# Substitutions in a minibinder against an Actinomycetes carrier domain

The target is a carrier domain-containing protein from Actinomycetes.

Target sequence: MTTSDIASLTQDDLTAWCRQAVAELLEIPVADVDPAADFDRLGLDSALAVSLLIDIEERYGVDLPPEALFENPTLNAVSAYLHTAIQQQRGQ

Starting binder sequence: SESPEEKLERFEKIYEKALPMLKDIKKKLREALKKEEKDEEIEEMIKRLKIQIKKVKQWIHDYEPMIAFLKRLLGQ

Predicted starting complex, target first:
Amino acid sequence: MTTSDIASLTQDDLTAWCRQAVAELLEIPVADVDPAADFDRLGLDSALAVSLLIDIEERYGVDLPPEALFENPTLNAVSAYLHTAIQQQRGQ
Amino acid sequence: SESPEEKLERFEKIYEKALPMLKDIKKKLREALKKEEKDEEIEEMIKRLKIQIKKVKQWIHDYEPMIAFLKRLLGQ
């Protein structure tokens, strides 16, 4: 994925990727990954939640703040933090 | 936008959540290290858990001085 492609990603694009990543971590169908559900209700424990954040940072080449996991821990919220981080750190 | 009092409350909530997260991940690492046979999958798990611990420790390290500064600023 090129730098210019990353800068054009919408928050919906980012949520879709994150849902697939969680589906793989939990070994469940992506349709079962509700992006509005709290991580504990999805079954995402502490280690898996940090793994997700690390995978996201590696995929998109950004640093995410811990607020991404602790302030309203849902994929929708993570995707919003990720979208902001991409615009600030990669979208010059 | 965000007052110093609101920032302190937010930082403290993050700090309070990061501490038990670190404990949980450390417990998983201890359990993995106790396994008698460590195949390639378990060794990869150990490597990932160490990276996760390092990341959460960095958050705690970054937030402790910010919280201490805000408490001093606010007379707490």

Every structure here, and every verdict on binding, is computed rather than measured.

## Arginine for Lys17, valine for Ile25

Problem: What happens with arginine in place of Lys17 and valine in place of Ile25, both in the binder's first helix?

Solution: Computed binding goes down sharply from the starting baseline. Arginine keeps lysine's contact with the target's Phe70, including a backbone hydrogen bond. The shorter valine still reaches target Ala47 but loses Ser46, and binder Gln52 drops its hydrogen bond to target Ser51. Thinner packing may contribute, though neither substitution is tested alone.

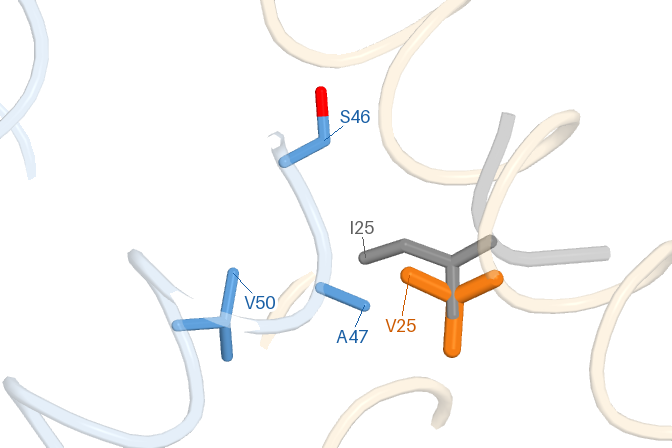
Valine (orange) in place of Ile25 (gray), with the target's Ser46, Ala47 and Val50 in blue. Dashes in these pictures mark polar contacts in a single prediction; the description keeps to bonds found in a majority of the models.

## Leucine for Lys17, alanine for Gln52

Problem: How does the binder fare with leucine in place of Lys17 and, in its second helix, alanine in place of Gln52?

Solution: Predicted affinity is higher, and this candidate becomes the baseline. Leucine gives up the backbone hydrogen bond but stays against the target's Phe70, a natural nonpolar partner. Alanine loses target Ala47 and Ser51 while keeping Val50. Binder Ile51 and Trp59 gain contact with target Ile54 and Val50, respectively, although binder Glu41 now nears the like-charged target Glu27. Closer hydrophobic packing may explain the pair's gain.

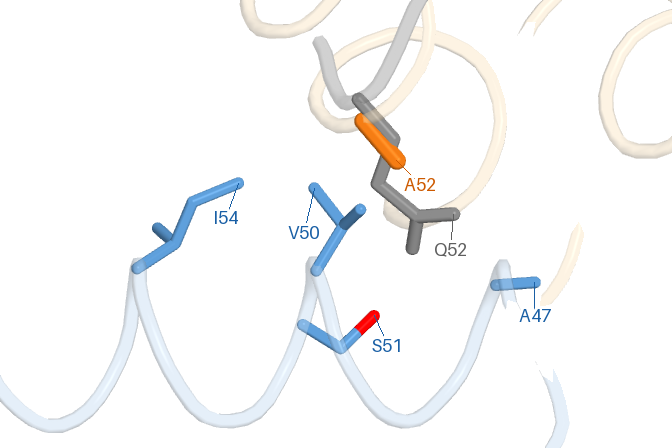
Alanine in place of Gln52, with target Ala47, Val50, Ser51 and Ile54.

## Alanine for Glu9

Problem: Does alanine in place of Glu9, early in the first helix, make a difference?

Solution: The predicted effect is neutral, so the baseline stays. Neither side chain makes lasting contact with the target, which probably explains why the charge is dispensable.

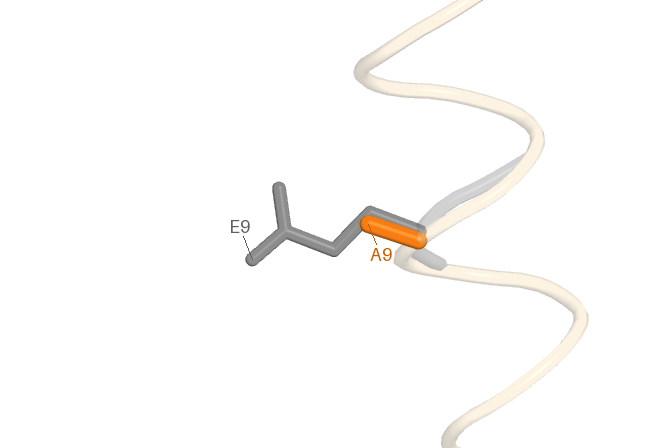
Alanine in place of Glu9, with no target residue near enough to draw.

## Asparagine for Met21

Problem: What does asparagine in place of Met21, midway along the first helix, do?

Solution: Computed binding holds roughly level, and the substitution is not kept. Methionine lies against the target's Ser46, Val50 and Phe70; the shorter, polar asparagine reaches only Phe70. Binder Trp59 also loses target Val50. A new hydrogen bond from binder Asp24 to target Ser46 may offset these losses.

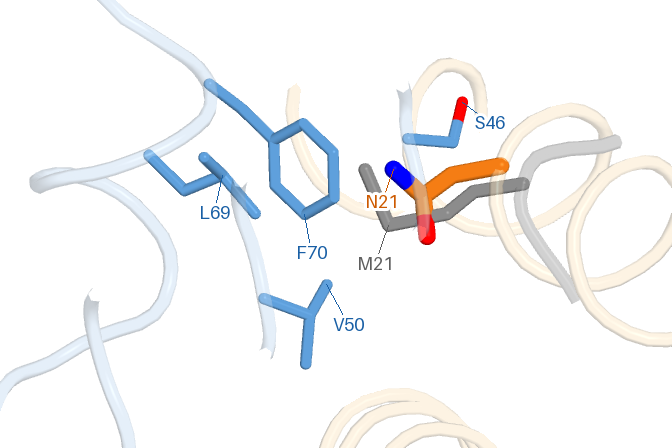
Asparagine in place of Met21, with target Ser46, Val50, Leu69 and Phe70.

## Proline for Phe11, glycine for Leu17

Problem: How does the first helix respond to proline in place of Phe11 and glycine in place of Leu17?

Solution: This candidate ranks lower than the baseline. Proline loses phenylalanine's faint contact with the target's Glu67, and glycine only grazes target Phe70, where leucine sat firmly. Both replacements also tend to destabilize helices, so either could be responsible.

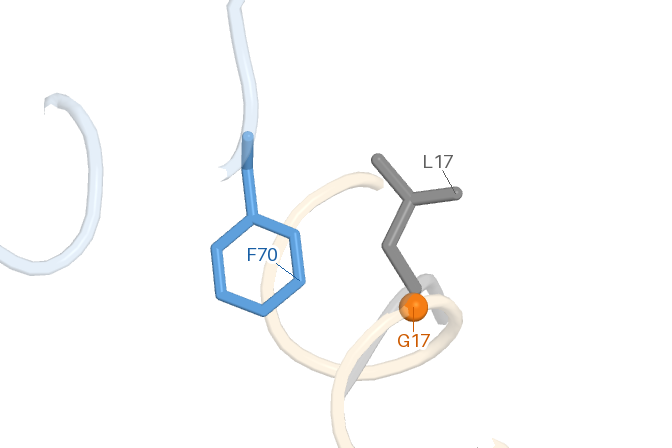
Glycine in place of Leu17, with target Phe70.

## Methionine for Ile14

Problem: What follows from methionine in place of Ile14, in the first helix?

Solution: Computed binding goes up, making this the new baseline. Methionine keeps isoleucine's contacts with the target's Pro66, Glu67 and Phe70 and extends to Glu71. Binder Met21 gains target Leu69, and binder Lys55 adds a salt bridge to target Asp63 and a hydrogen bond to the Leu64 backbone, though binder Trp59 loses target Val50. The longer, flexible side chain seems to let both helices settle more favorably.

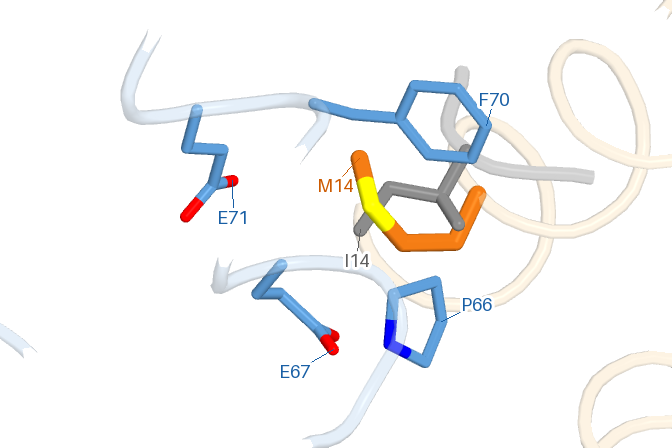
Methionine in place of Ile14, with target Pro66, Glu67, Phe70 and Glu71.

## Tryptophan for Lys28

Problem: What comes of tryptophan in place of Lys28, farther along the first helix?

Solution: The predicted effect is strongly negative. Lysine only brushes the target's Asp45 and Ala47, whereas tryptophan presses against both and Ser46. Binder Arg48 gains a hydrogen bond to target Ser51, but binder Met21, Ile25 and Lys55 lose target Leu69, Ser46 and the Leu64 backbone, respectively. The bulky ring may win local contact by unsettling the rest.

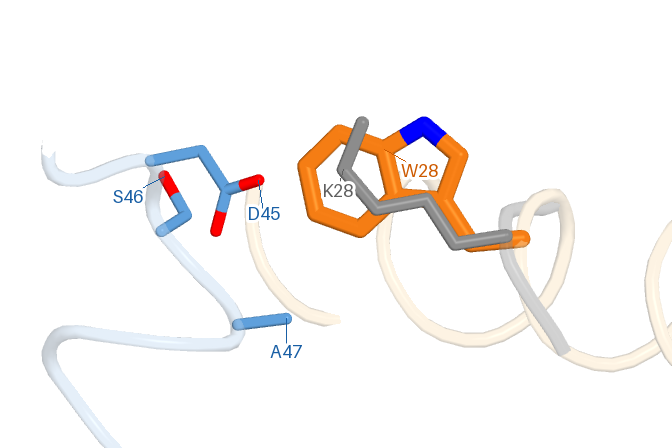
Tryptophan in place of Lys28, with target Asp45, Ser46 and Ala47.

## Leucine for Lys28

Problem: And what about leucine in place of Lys28?

Solution: Predicted affinity is lower than the baseline's. Leucine skims the target's Asp45 and Ala47 much as lysine does. Binder Met14 loses target Glu71, while binder Lys55 and Trp59 lose hydrogen bonds to the target's Leu64 backbone. Leucine and tryptophan both remove a positive charge near Asp45, suggesting that it helps even without a steady salt bridge.

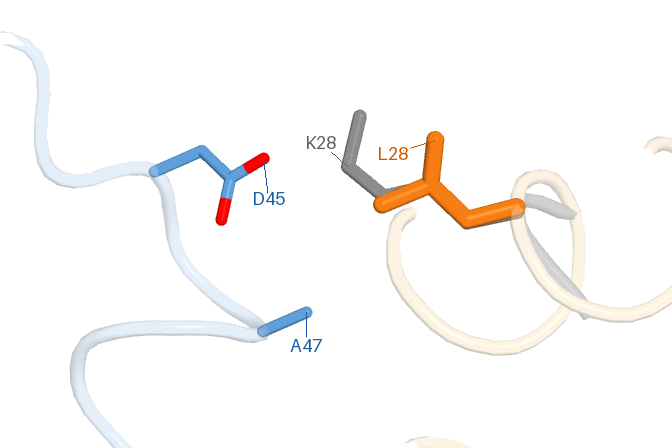
Leucine in place of Lys28, with target Asp45 and Ala47.

## Phenylalanine for Met14, glutamate for Lys55

Problem: What results from phenylalanine in place of Met14 and, in the second helix, glutamate in place of Lys55?

Solution: The candidate ranks far lower, and its position on the target is too uncertain to read contacts. In the baseline, Lys55 lies along the target's Val50 and Ile54 and forms salt bridges with Glu57 and Asp63, which would probably repel glutamate. Rigid phenylalanine might also fit methionine's space poorly; the two effects cannot be separated.

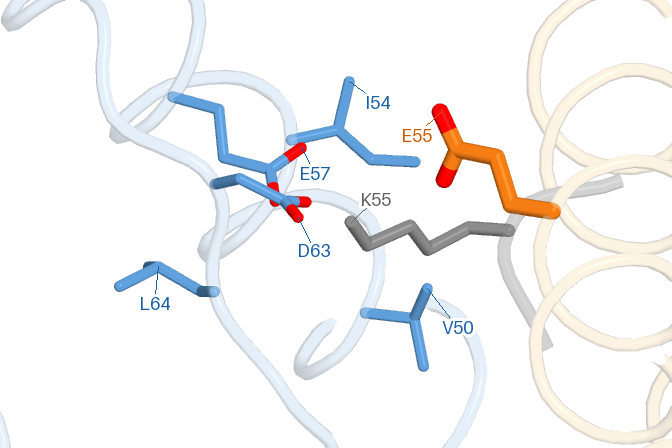
Glutamate in place of Lys55, laid onto the baseline's pose, with target Val50, Ile54, Glu57, Asp63 and Leu64.

## Histidine for Arg48

Problem: Where does histidine in place of Arg48, in the second helix, leave the binder?

Solution: Computed binding goes down steeply. Arginine forms a salt bridge with the target's Asp55, while histidine, shorter and mostly uncharged, merely grazes target Ser51. Losing that charge pair is the likely cause.

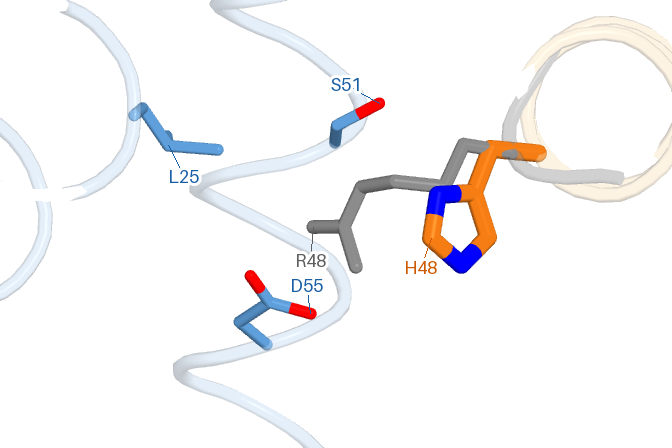
Histidine in place of Arg48, with target Leu25, Ser51 and Asp55.

## Asparagine for Asp24

Problem: What changes with asparagine in place of Asp24, in the first helix?

Solution: Predicted affinity is essentially unchanged, and the baseline stands. Aspartate's marginal contact with the target's Ser46 disappears, as does binder Ile25's contact with that serine. Neither appears essential.

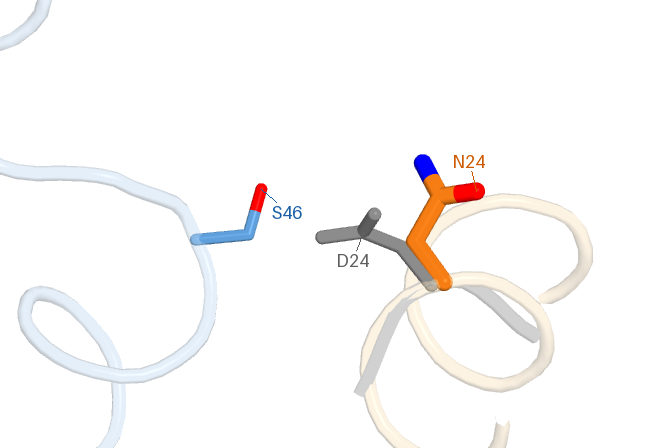
Asparagine in place of Asp24, with target Ser46.

## Isoleucine for Leu17, valine for Leu49

Problem: How do isoleucine in place of Leu17 and, in the second helix, valine in place of Leu49 compare with the baseline?

Solution: The pair is predicted to bind much worse. Local contacts look alike: position 17 still meets the target's Phe70, and position 49 skims Ala47. Yet binder Arg10, Met14 and Met21 lose packing with target Glu67, Glu71 and Leu69, respectively. Both replacements branch close to the backbone, which suits helices less well, so either might shift the fit.

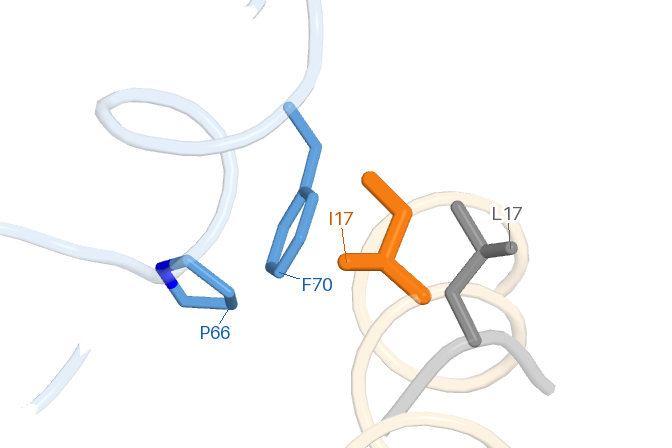
Isoleucine in place of Leu17, with target Pro66 and Phe70.

## Valine for Leu17, leucine for Lys28

Problem: What if valine in place of Leu17 accompanies leucine in place of Lys28?

Solution: Predicted affinity is far lower. Valine contacts the target's Pro66 as well as Phe70, leucine stays at the fringe of Asp45 and Ala47, and binder Lys13 gains a salt bridge to target Glu71. However, binder Met14 loses Glu71, and binder Met21 loses target Ser46 and Leu69. Leucine at 28 costs less alone, so valine probably adds its own penalty.

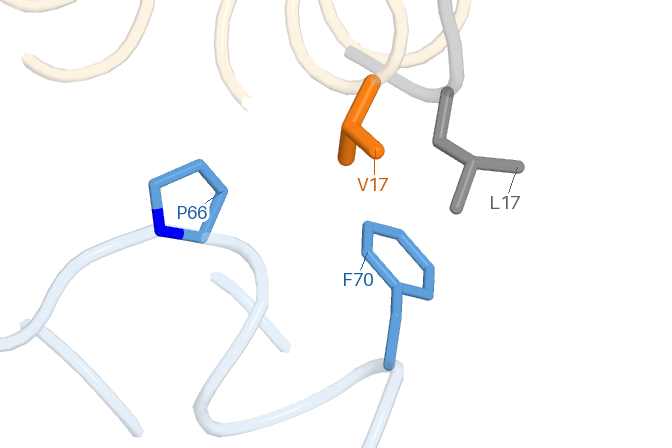
Valine in place of Leu17, with target Pro66 and Phe70.

## Glutamate for Ile25

Problem: What is the effect of glutamate in place of Ile25, in the first helix?

Solution: Computed binding goes down a long way, and no reliable bound arrangement emerges. Isoleucine rests on the target's Ser46 and Ala47. Glutamate would presumably be costly to bury there, especially near the target's acidic Asp45.

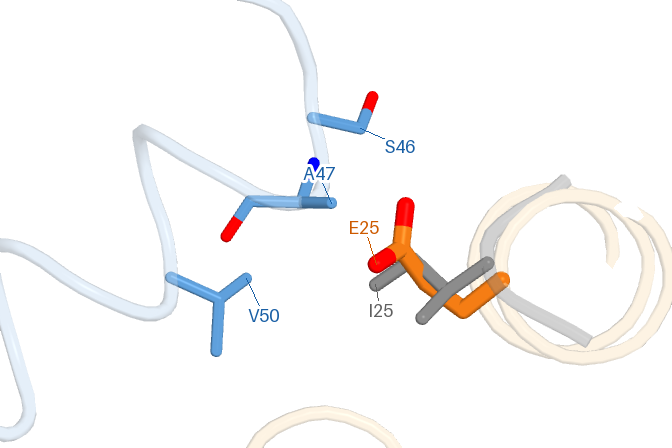
Glutamate in place of Ile25, laid onto the baseline's pose, with target Ser46, Ala47 and Val50.

## Arginine for Glu41, glutamate for Tyr63

Problem: How does the second helix take arginine in place of Glu41 and glutamate in place of Tyr63?

Solution: The predicted effect is heavily negative. Arginine removes the like-charge pairing with the target's Glu27 but hardly contacts it. Tyrosine lies against target Pro66 and Glu67 and hydrogen-bonds to the latter; glutamate only brushes Pro66. Binder Met21 loses target Leu69, and binder Lys55 loses target Asp63 and Leu64. The missing ring is a plausible cause, though not an isolated one.

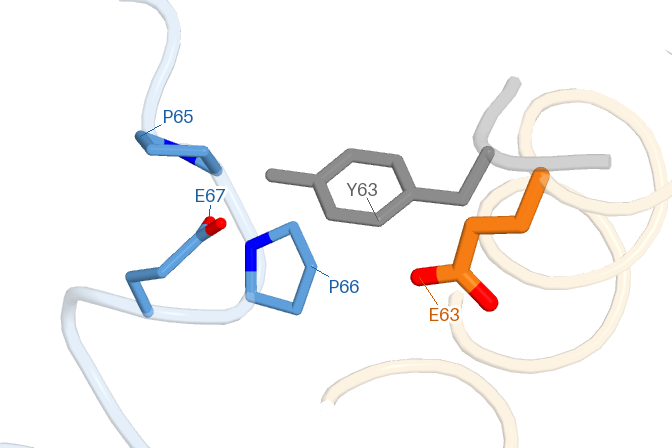
Glutamate in place of Tyr63, with target Pro65, Pro66 and Glu67.

## Asparagine for Leu17 and Tyr63

Problem: What happens with asparagine in place of both Leu17 and Tyr63?

Solution: This candidate ranks far below the baseline. Asn17 keeps the target's Phe70 and hydrogen-bonds to its backbone, but Asn63 has no lasting target contact. Contacts rearrange: binder Arg10 shifts its packing from target Glu67 to Glu71, while binder Met14 and Met21 lose target Pro66 and Val50. New contacts from binder Ala18 and Arg48 apparently cannot compensate. Tyrosine's loss is again suspect, and again not isolated.

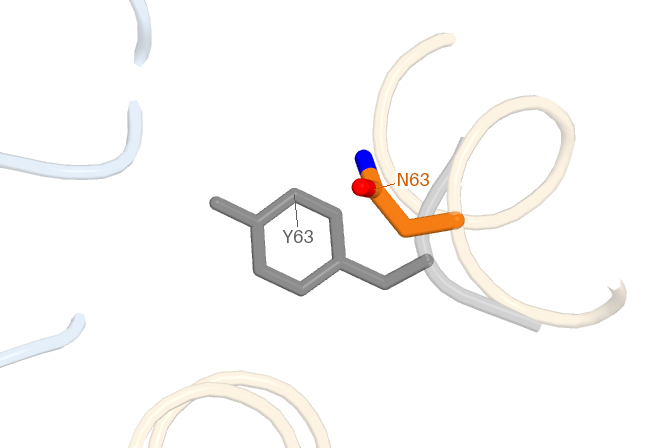
Asparagine in place of Tyr63, with the old binder laid onto the new pose and no target residue near enough to draw.

## Alanine for Phe11

Problem: What does alanine in place of Phe11, in the first helix, do on its own?

Solution: The binder is predicted to bind far worse. Only a glancing contact with the target's Glu67 disappears locally, too little to explain the drop. Binder Met14, Met21 and Lys55 also lose target Glu71, Leu69 and Asp63, respectively. Phenylalanine may support the binder's own shape, although the earlier proline candidate suffers less against its baseline, leaving this uncertain.

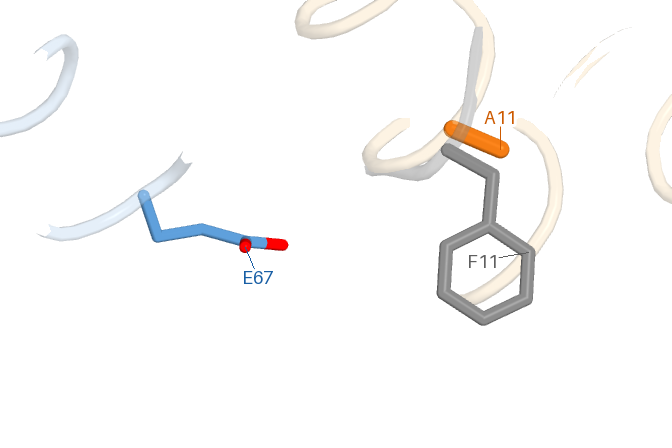
Alanine in place of Phe11, with target Glu67.

## What the predictions favor

The best design ranks higher than the start and has a confidently modelled interface. It carries methionine in place of Ile14, leucine in place of Lys17 and alanine in place of Gln52.

Final binder sequence: SESPEEKLERFEKMYELALPMLKDIKKKLREALKKEEKDEEIEEMIKRLKIAIKKVKQWIHDYEPMIAFLKRLLGQ

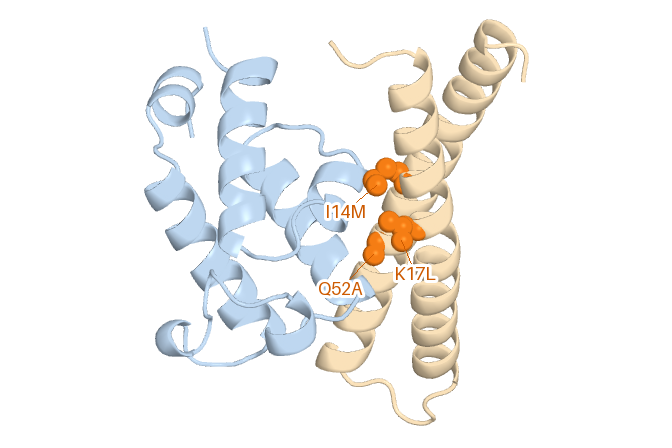
The final complex, with the target pale blue, the binder pale orange and the side chains that differ from the start as orange spheres.

The predictions favor hydrophobic cover for the target's Val50, Ile54, Pro66, Leu69 and Phe70. The binder supplies it through flexible Met14, Leu17, Met21, Ile51, small Ala52, Val56 and aromatic Trp59 and Tyr63, with nonpolar Ile25 over target Ala47. Methionine at 14 is the only isolated gain, and Trp59 is never varied.

Around that patch, they favor long, positive side chains facing the target's acids: Arg10 at Glu67, Arg48 at Asp55, Lys55 at Glu57 and Asp63, and Lys28 near Asp45. Binder positions 9, 21 and 24 tolerate the substitutions tried.

The models disfavor glutamate at binder position 25, histidine at 48, hydrophobic residues at 28 and alanine at 11. On evidence from paired substitutions, they also discourage an acid at 55, losing the ring at 63, and glycine, valine or isoleucine at 17.